How can a protein grip a surface where exposed hydrophobic side chains lie among charges of both signs? Covering the hydrophobic groups is favorable, but any charge buried along with them loses its water and needs a new partner. This was the problem posed to a nanobody by the strands and loops of a SUF system NifU family Fe-S cluster assembly protein from an Erysipelotrichia bacterium. All structures and binding effects here were computed rather than measured, and may be mistaken.

Target sequence: MHTIKDNPILKREIMMDHYESPRNFQLSNDSFYRQIHVYSQSCQDDIHLQILINKDIIEDVRFEGKACVIATAATSIMTELIKGCSIKQANEIIENYFAMINQKEYDENLLKEAVALETIGKQANRISCATLSWNGLKELLNENEKKQSESNKN

Starting nanobody: QVQLQESGGGLVQPGGSLRLSCTASESILNIVVMGWYRQISGKERELVARIFGKSGRTDYSDSVKGRFTITRDNTKNTVYLQMNSLKRGDTAVYYCNALAERNGDLLDIWGQGTQVTVSS

Predicted starting complex, target first:
């Protein structure tokens, strides 16, 4: 069995595939998408991220922008992994992704293709590229949670 | 080219009902969301109702909640809008909209619109 974790050639192939053919790489004009702009002060990574949430389900995740290979691939993989998840599942995936980047224990089966970014956590100057859009997603989910709590306090 | 075929508009008295339908011409699309918008004369186009492709969940504007119902027939790639208890303020051009994916491209597809007129 060839897992991503144990196969450096497969990790590189996954990253290059997502860089050259990024998934969900087109923003929507639908006003019901929530959007955030994330950028790195230390480089020219500049990403716009969108989510479409109905109640507790993330129906769609999209992005556009200009970014390095790591940031583009990490974002492309994230959009595929989170699309269709509940907010609870998405938060669990986020926690495992940051655990992986921080060289802690994580659930390989939960992260799927995101495991291709495992070794990036060993290099401090690349961590920001690998986490830029994931931090944006955390912020979008936190904003949605606050909004939902406020509307329920009627 | 994917097209949306709308039907069911017309003239109705206040308190009456109409059923709009919208069918996508091709069934190969991965539908993110389909639904109905309307444009009341002199106003911007606004959401009426939509149904999400993956979850099947629905979303309604406040002005139509309890009166309008959106449903989807996955076997025909069709959505319906049942409009009950119609009011004069519901008079508008109703547009079907679909947000769909095809081979990684996001398509935002609009019908040509169908007139609904509520008048005695």
């Amino acid at each position: 069995m060839h897992t991503i974790k144990d196969n450096p050639i497969l990790k590189r192939e996954i990253m290059m595939d997502h860089y050259e053919s990024p998934r969900n790489f087109q923003l929507s004009n639908d006003s019901f998408y929530r959007q955030i702009h994330v950028y790195s002060q230390s480089c020219q990574d500049d990403i716009h991220l969108q989510i479409l949430i109905n109640k507790d389900i993330i129906e769609d995740v999209r992005f556009e922008g200009k970014a390095c290979v790591i940031a583009t691939a990490a974002t492309s993989i994230m959009t595929e992994l989170i699309k269709g998840c509940s907010i609870k599942q998405a938060n669990e995936i986020i926690e495992n992704y940051f655990a992986m980047i921080n060289q802690k224990e994580y659930d390989e089966n939960l992260l799927k293709e995101a495991v291709a970014l495992e070794t990036i956590g060993k290099q401090a100057n690349r961590i920001s590229c690998a986490t830029l859009s994931w931090n944006g997603l955390k912020e979008l989910l936190n904003e949605n949670e606050k909004k939902q709590s406020e509307s329920n306090k009627n | 080219q994917v097209q949306l075929q709308e039907s069911g508009g017309g003239l109705v008295q206040p308190g009456g009902s109409l059923r709009l339908s919208c069918t996508a011409s091709e069934s190969i699309l991965n539908i993110v969301v389909m639904g109905w918008y309307r444009q009341i004369s002199g106003k911007e186009r606004e959401l009426v109702a939509r149904i999400f492709g993956k979850s099947g969940r629905t979303d309604y504007s406040d002005s139509v909640k309890g009166r309008f119902t959106i449903t989807r027939d996955n076997t025909k790639n069709t959505v319906y809008l049942q409009m009950n208890s119609l009011k004069r303020g519901d008079t508008a051009v109703y547009y079907c909209n679909a947000l769909a994916e095809r081979n990684g491209d996001l398509l935002d597809i609009w019908g040509q619109g169908t007139q609904v007129t509520v008048s005695s």

Numbering runs sequentially along each chain, without an antibody numbering scheme. In the starting model, the binder's CDR2 loop lay against target strands around Leu52 and Glu59, while CDR3 reached Gln26, Tyr33 and Arg62. Each trial modified the working design, meaning the best one so far.

## Trial 1: Position 52

F52I replaced a CDR2 ring that rested against target Leu52, Asn54 and Glu59. With isoleucine swapped in, the binder was predicted to be weaker, and the substitution was dropped. No reliable pose emerged. Isoleucine is hydrophobic too, but probably could not cover the same area as a flat ring.

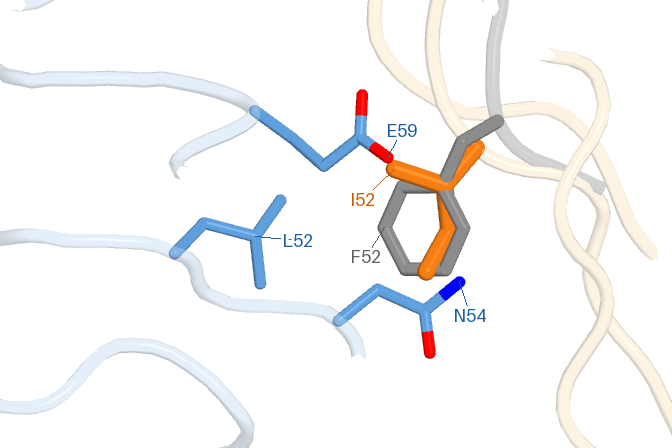
F52I overlaid on the earlier pose beside target Leu52, Asn54 and Glu59, with the old side chain gray, the new one orange and target residues blue. Throughout, dashed lines are the polar contacts of just the one model drawn; the description keeps to bonds found in a majority of the models.

## Trial 2: Position 104

G104R added a side chain where CDR3 had no lasting target contact. Taken alone, it was predicted to tighten binding, and it entered the working design. Arg104 hydrogen-bonded to the backbone of target Ser21 and lay against target Arg23. These contacts apparently outweighed the repulsion between the two positive charges.

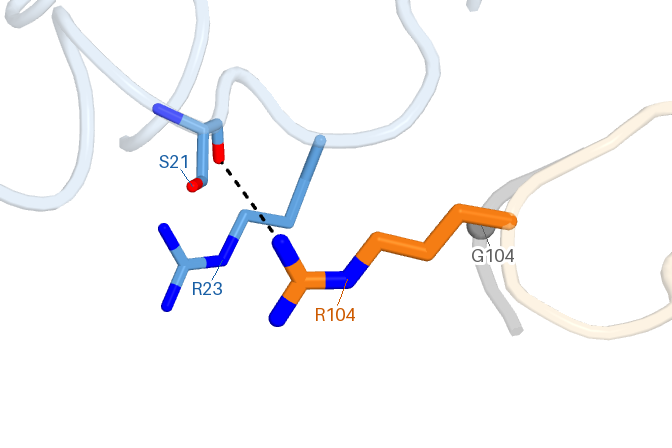
G104R with target Ser21 and Arg23.

## Trial 3: Position 106

L106I changed a CDR3 leucine that touched target Gln26, Ser28 and Arg62 and hydrogen-bonded to Gln26 through its backbone. The prediction strongly disfavored complex formation, so leucine stayed. The variant had no dependable pose. Isoleucine branches nearer the backbone than its isomer, which may have spoiled the fit.

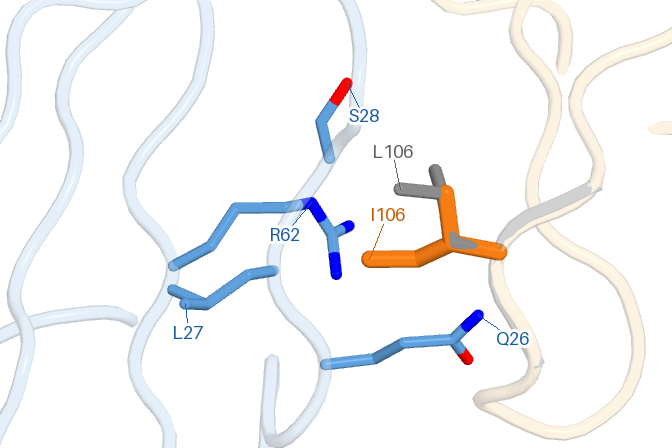
L106I overlaid on the earlier pose near target Gln26, Ser28 and Arg62.

## Trial 4: Positions 32, 99 and 105

V32I, L99A and D105N came together. Binder Val32, in CDR1, had touched target Asp60; in CDR3, Leu99 had rested on target Tyr33 and Asp105 had grazed target Gln26. Under this variant, the computed interaction was heavily disfavored, and the set was discarded. The complex could not be modelled with confidence, and no single substitution could be blamed.

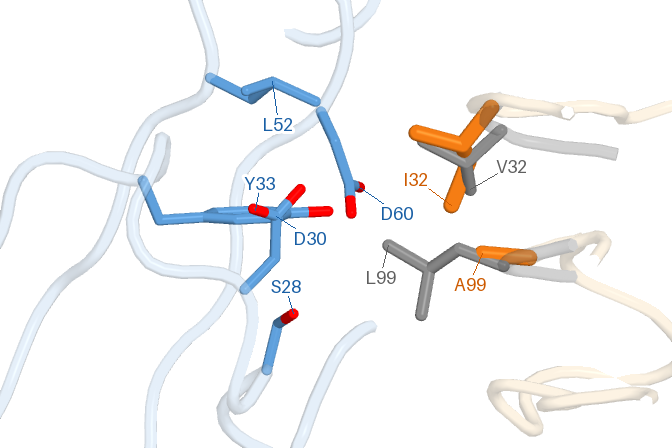
V32I and L99A near target Tyr33 and Asp60.

## Trial 5: Position 32

V32I by itself enlarged the side chain against target Asp60. With this swap, predicted binding ended up much like that of the working design, which kept valine. Ile32 made the same contact. The preceding loss therefore probably involved L99A, D105N or the combination.

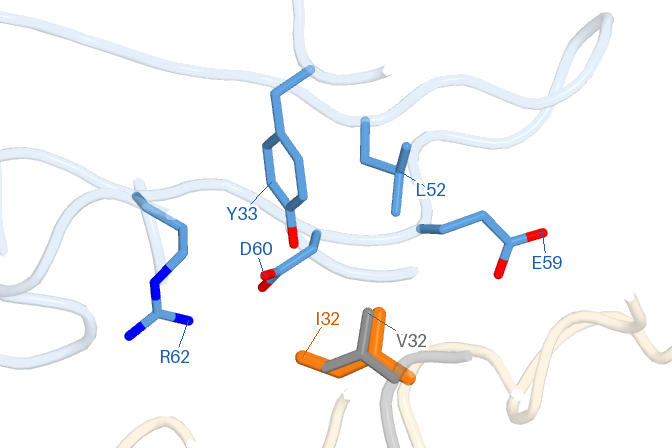
V32I with target Asp60 and its neighbors.

## Trial 6: Position 99

L99V shortened the binder side chain lying on target Tyr33. On its own, this variant was expected to bind far less tightly, and it was set aside. No trustworthy pose was found. Valine, like alanine, may simply have been too short to reach the target.

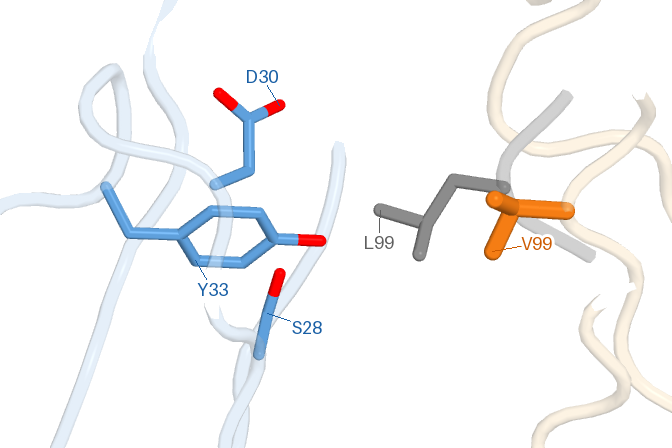
L99V near target Ser28, Asp30 and Tyr33.

## Trial 7: Position 57

R57N removed a CDR2 arginine that formed a salt bridge with target Asp56, hydrogen-bonded to the target's Asn54 backbone and touched its Ile57. The substitution likely favored complex formation, according to the prediction, and was kept. Asn57 lay against target Lys55. Binder Lys54 and Ser55 gained backbone hydrogen bonds to target Glu59, and Ser55 now touched target Ile57. The smaller residue seemingly let the loop settle closer, which was worth more than an exposed salt bridge.

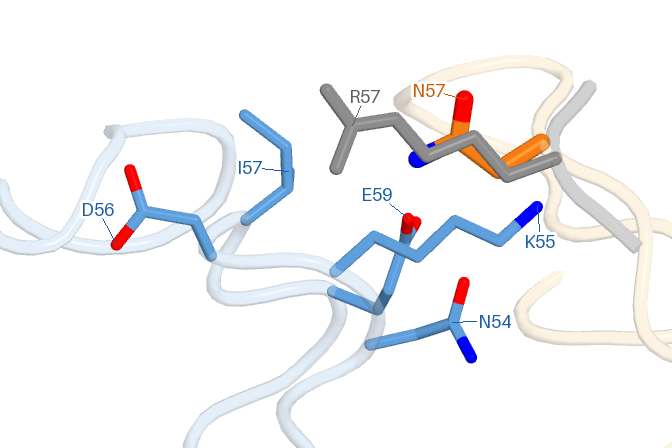
R57N with target Asn54, Lys55, Asp56, Ile57 and Glu59.

## Trial 8: Position 53

G53R replaced a CDR2 glycine that only brushed target Glu59. The modelled interaction was disfavored under this variant, so glycine remained. Arg53 found no steady partner, and the contacts just gained by binder Lys54 and Ser55 disappeared. Glycine permits unusual backbone angles, which this loop may have needed.

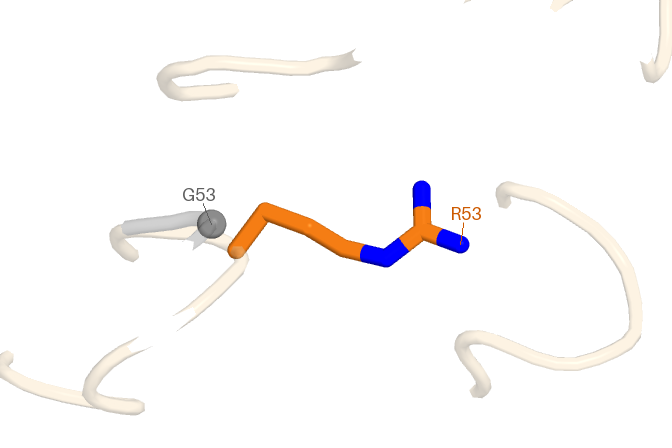
G53R, with no target residue close enough to be drawn.

## Trial 9: Position 50

R50S truncated a CDR2 arginine lying against target Phe32. With serine in its place, the binder came out far weaker in the prediction and was not retained. Its pose was uncertain. Arginine's long chain and flat tip can cover an aromatic ring, and serine presumably left that ring bare.

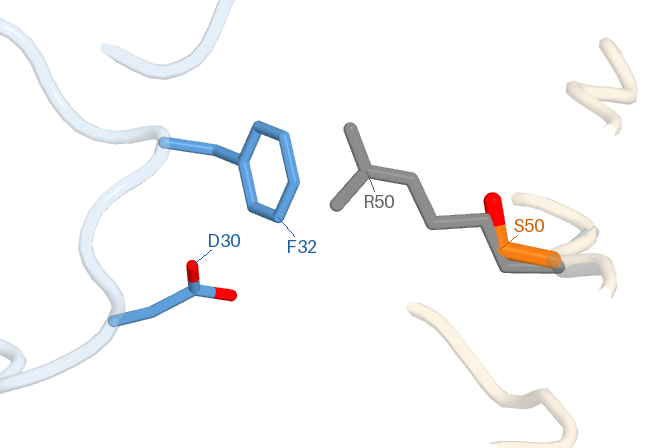
R50S overlaid on the earlier pose near target Asp30 and Phe32.

## Trial 10: Position 106

L106Q put an amide in place of the leucine touching target Gln26, Ser28 and Arg62. Taken alone, it was predicted to loosen binding, and leucine stayed. Gln106 kept the backbone bond and added hydrogen bonds to target Ser28 and Tyr33, while binder Arg50 formed a salt bridge with target Asp30. However, binder Leu99 shifted from Tyr33 to Asp30, and binder Lys54 lost its bond to target Glu59. The new polar contacts apparently did not repay the disturbance.

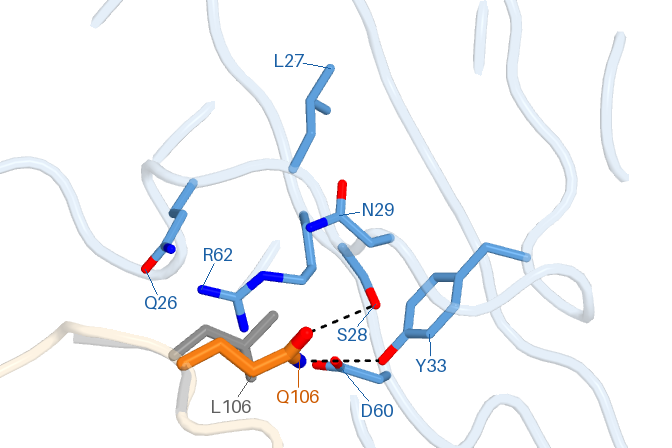
L106Q with target Gln26, Ser28, Tyr33 and Arg62.

## Trial 11: Positions 59, 99 and 106

D59F, L99W and L106G were combined. Binder Asp59, in CDR2, had skimmed target Asn54, Leu99 had touched target Tyr33, and Leu106 had met target Gln26, Ser28 and Arg62. Together they were computed to disfavor complex formation severely, and none was kept. No convincing pose remained. Losing the Leu106 side chain was a plausible cause, but either new ring could also have interfered.

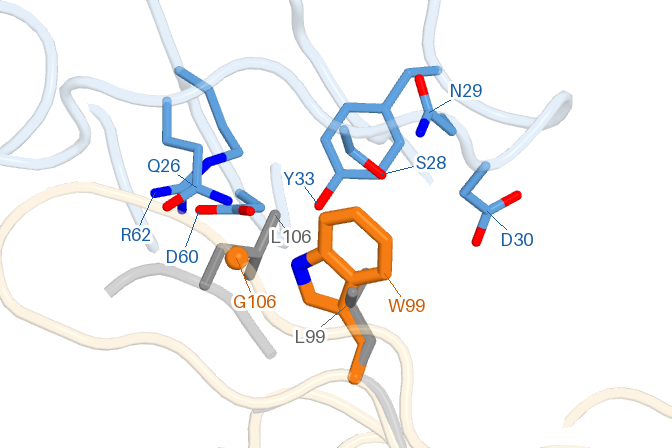
L106G and L99W overlaid on the earlier pose near target Gln26, Ser28, Tyr33 and Arg62.

## Trial 12: Position 106

L106K placed a charge where leucine met target Gln26, Ser28 and Arg62. Under this variant, the predicted interaction was disfavored, and the working design stood. Lys106 made a salt bridge with target Asp60 and a hydrogen bond to target Asn24, but approached the target's positive Arg62 and Lys83. Binder Arg50 paired with target Asp30, while Lys54 and Ser55 lost their backbone bonds to target Glu59. Repulsion and a shifted CDR2 probably outweighed the gains.

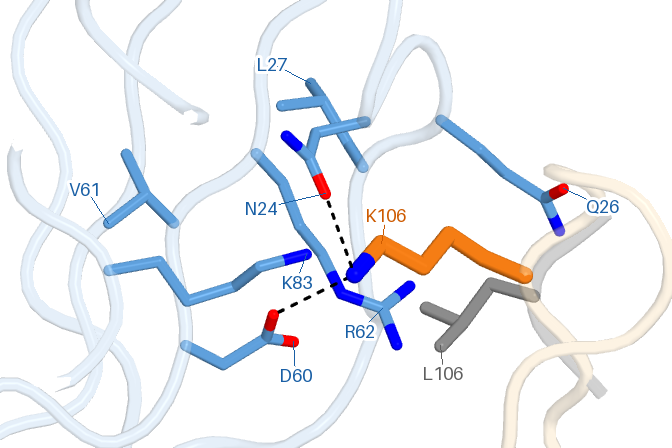
L106K with target Asn24, Gln26, Asp60, Arg62 and Lys83.

## Trial 13: Position 52

F52K exchanged the ring on target Leu52, Asn54 and Glu59 for a flexible cation. Swapping in lysine gave a far weaker predicted binder, which was discarded. No credible pose was obtained. Any attraction to Glu59 seemingly could not replace the ring's broad face.

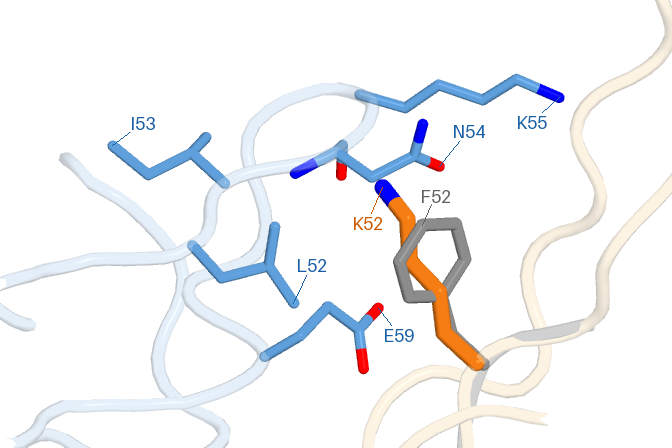
F52K overlaid on the earlier pose beside target Leu52, Asn54 and Glu59.

## Trial 14: Position 55

S55D altered a CDR2 serine that touched target Ile57 and hydrogen-bonded to target Glu59 through both backbone and side chain. By itself, the variant was expected to bind much less tightly, so serine stayed. The model offered no reliable pose. Aspartate probably confronted Glu59 with a like charge where a hydrogen-bond donor had been.

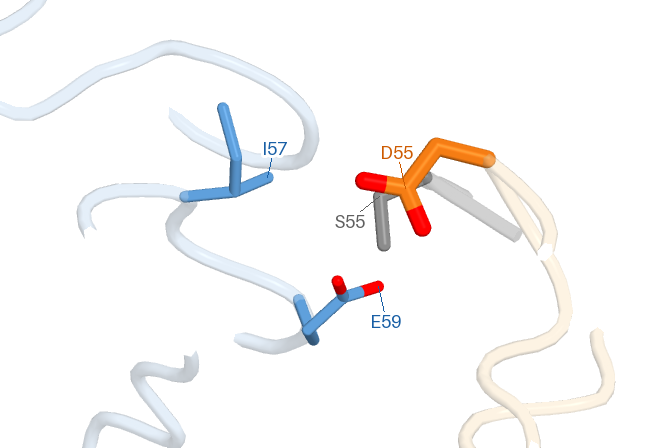
S55D overlaid on the earlier pose beside target Ile57 and Glu59.

## Trial 15: Position 52

F52Y added a hydroxyl to the binder ring on target Leu52, Asn54 and Glu59. This was predicted to favor complex formation and was carried forward. Tyr52 touched the same three residues, and binder Arg50 gained a salt bridge with target Asp30. The hydroxyl may have suited the partly polar surroundings, although it showed no hydrogen bond to the target.

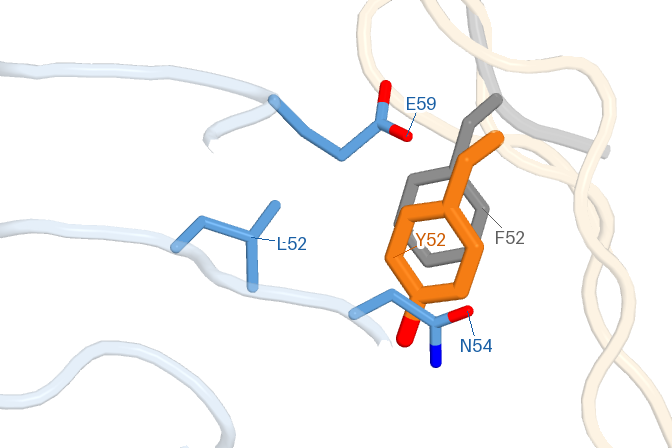
F52Y with target Leu52, Asn54 and Glu59.

## Trial 16: Position 105

D105E lengthened a CDR3 acid that grazed target Gln26. Under this variant, the computed interaction was essentially unaffected, and aspartate remained. Glu105 made equally marginal contact, as might be expected at the rim of an interface.

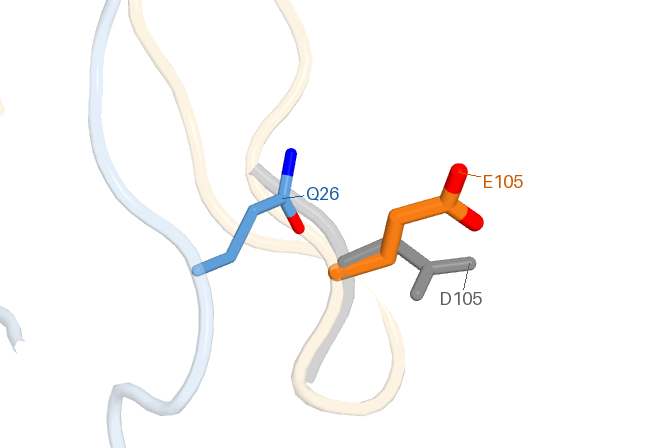
D105E with target Gln26.

## Trial 17: Positions 99, 102 and 105

L99R, R102L and D105E all changed CDR3. Binder Leu99 had rested on target Tyr33, Arg102 had no steady partner, and Asp105 had brushed target Gln26. With all three swapped in, the binder was predicted to be stronger and became the working design. Arg99 hydrogen-bonded to target Asn29 and lay against target Asp30, while Leu102 and Glu105 added no contacts. Arginine's reach offered a plausible explanation, and D105E alone had been neutral, but the contributions of L99R and R102L were never separated.

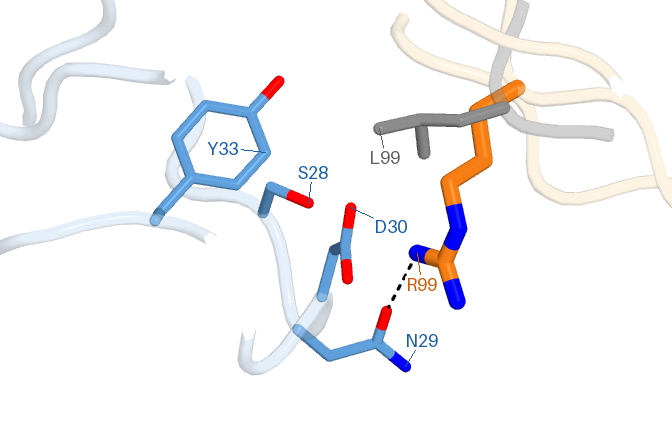
L99R with target Ser28, Asn29, Asp30 and Tyr33.

## Trial 18: Position 52

Y52F removed the hydroxyl from the binder ring touching target Leu52, Asn54 and Glu59. Taken alone, this reversal was predicted to weaken binding greatly, so tyrosine stayed. Phe52 kept those contacts, but a hydrogen bond between binder Asn57 and target Asn54 was lost. The hydroxyl may have helped organize CDR2, though the contacts did not fully explain so large an effect.

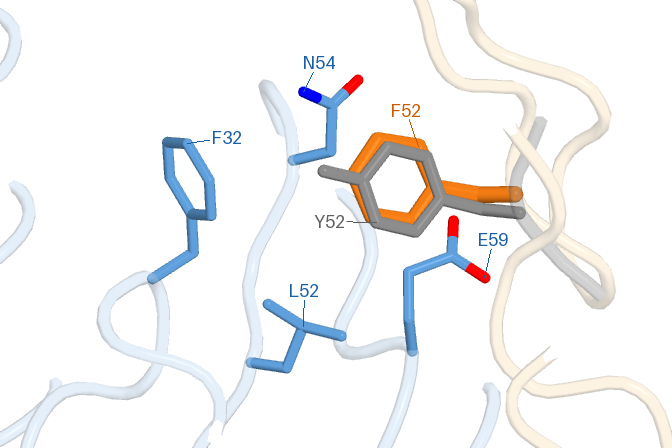
Y52F with target Phe32, Leu52, Asn54 and Glu59.

## The resulting design

The best design came from trial 17 and carried F52Y, R57N, L99R, R102L, G104R and D105E. It had a confidently modelled interface and was predicted to bind far better than the starting nanobody.

Final nanobody: QVQLQESGGGLVQPGGSLRLSCTASESILNIVVMGWYRQISGKERELVARIYGKSGNTDYSDSVKGRFTITRDNTKNTVYLQMNSLKRGDTAVYYCNARAELNRELLDIWGQGTQVTVSS

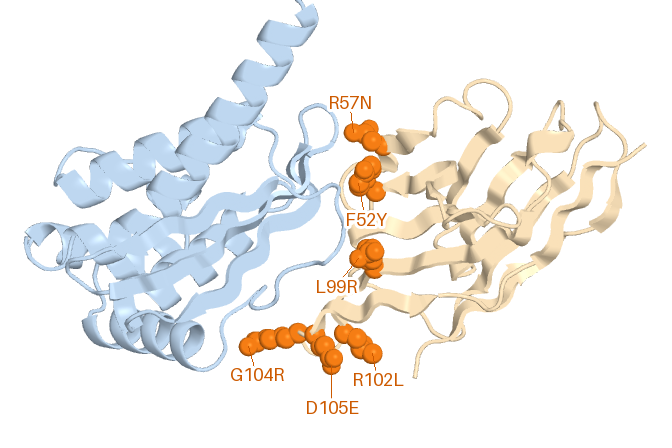
The whole final complex, with the target pale blue, the binder pale orange and side chains that differ from the start as orange spheres.

## What the target wanted

In the binder's CDR2, the predictions favored an aromatic ring at 52, preferably tyrosine, over target Leu52, and a long arginine at 50 against target Phe32. They also favored glycine at 53, a small hydrogen-bond donor at 55 and asparagine at 57, which together seemed to hold the loop close to target Glu59.

In CDR3, they favored leucine at 106 and an arginine at 104 reaching the target's Ser21 backbone. Position 99 appeared to need length, supplied by leucine or, in the best combination, arginine. Binder Glu101 paired with target Arg62 and Lys83 but was never varied, while positions 32 and 105 tolerated conservative changes.

The predictions argued against losing the ring at 52, shortening 50 or 99, placing an acid at 55, or putting isoleucine or polar side chains at 106. Extra hydrogen bonds and salt bridges did not raise predicted affinity when they came at the expense of the CDR2 backbone bonds to target Glu59.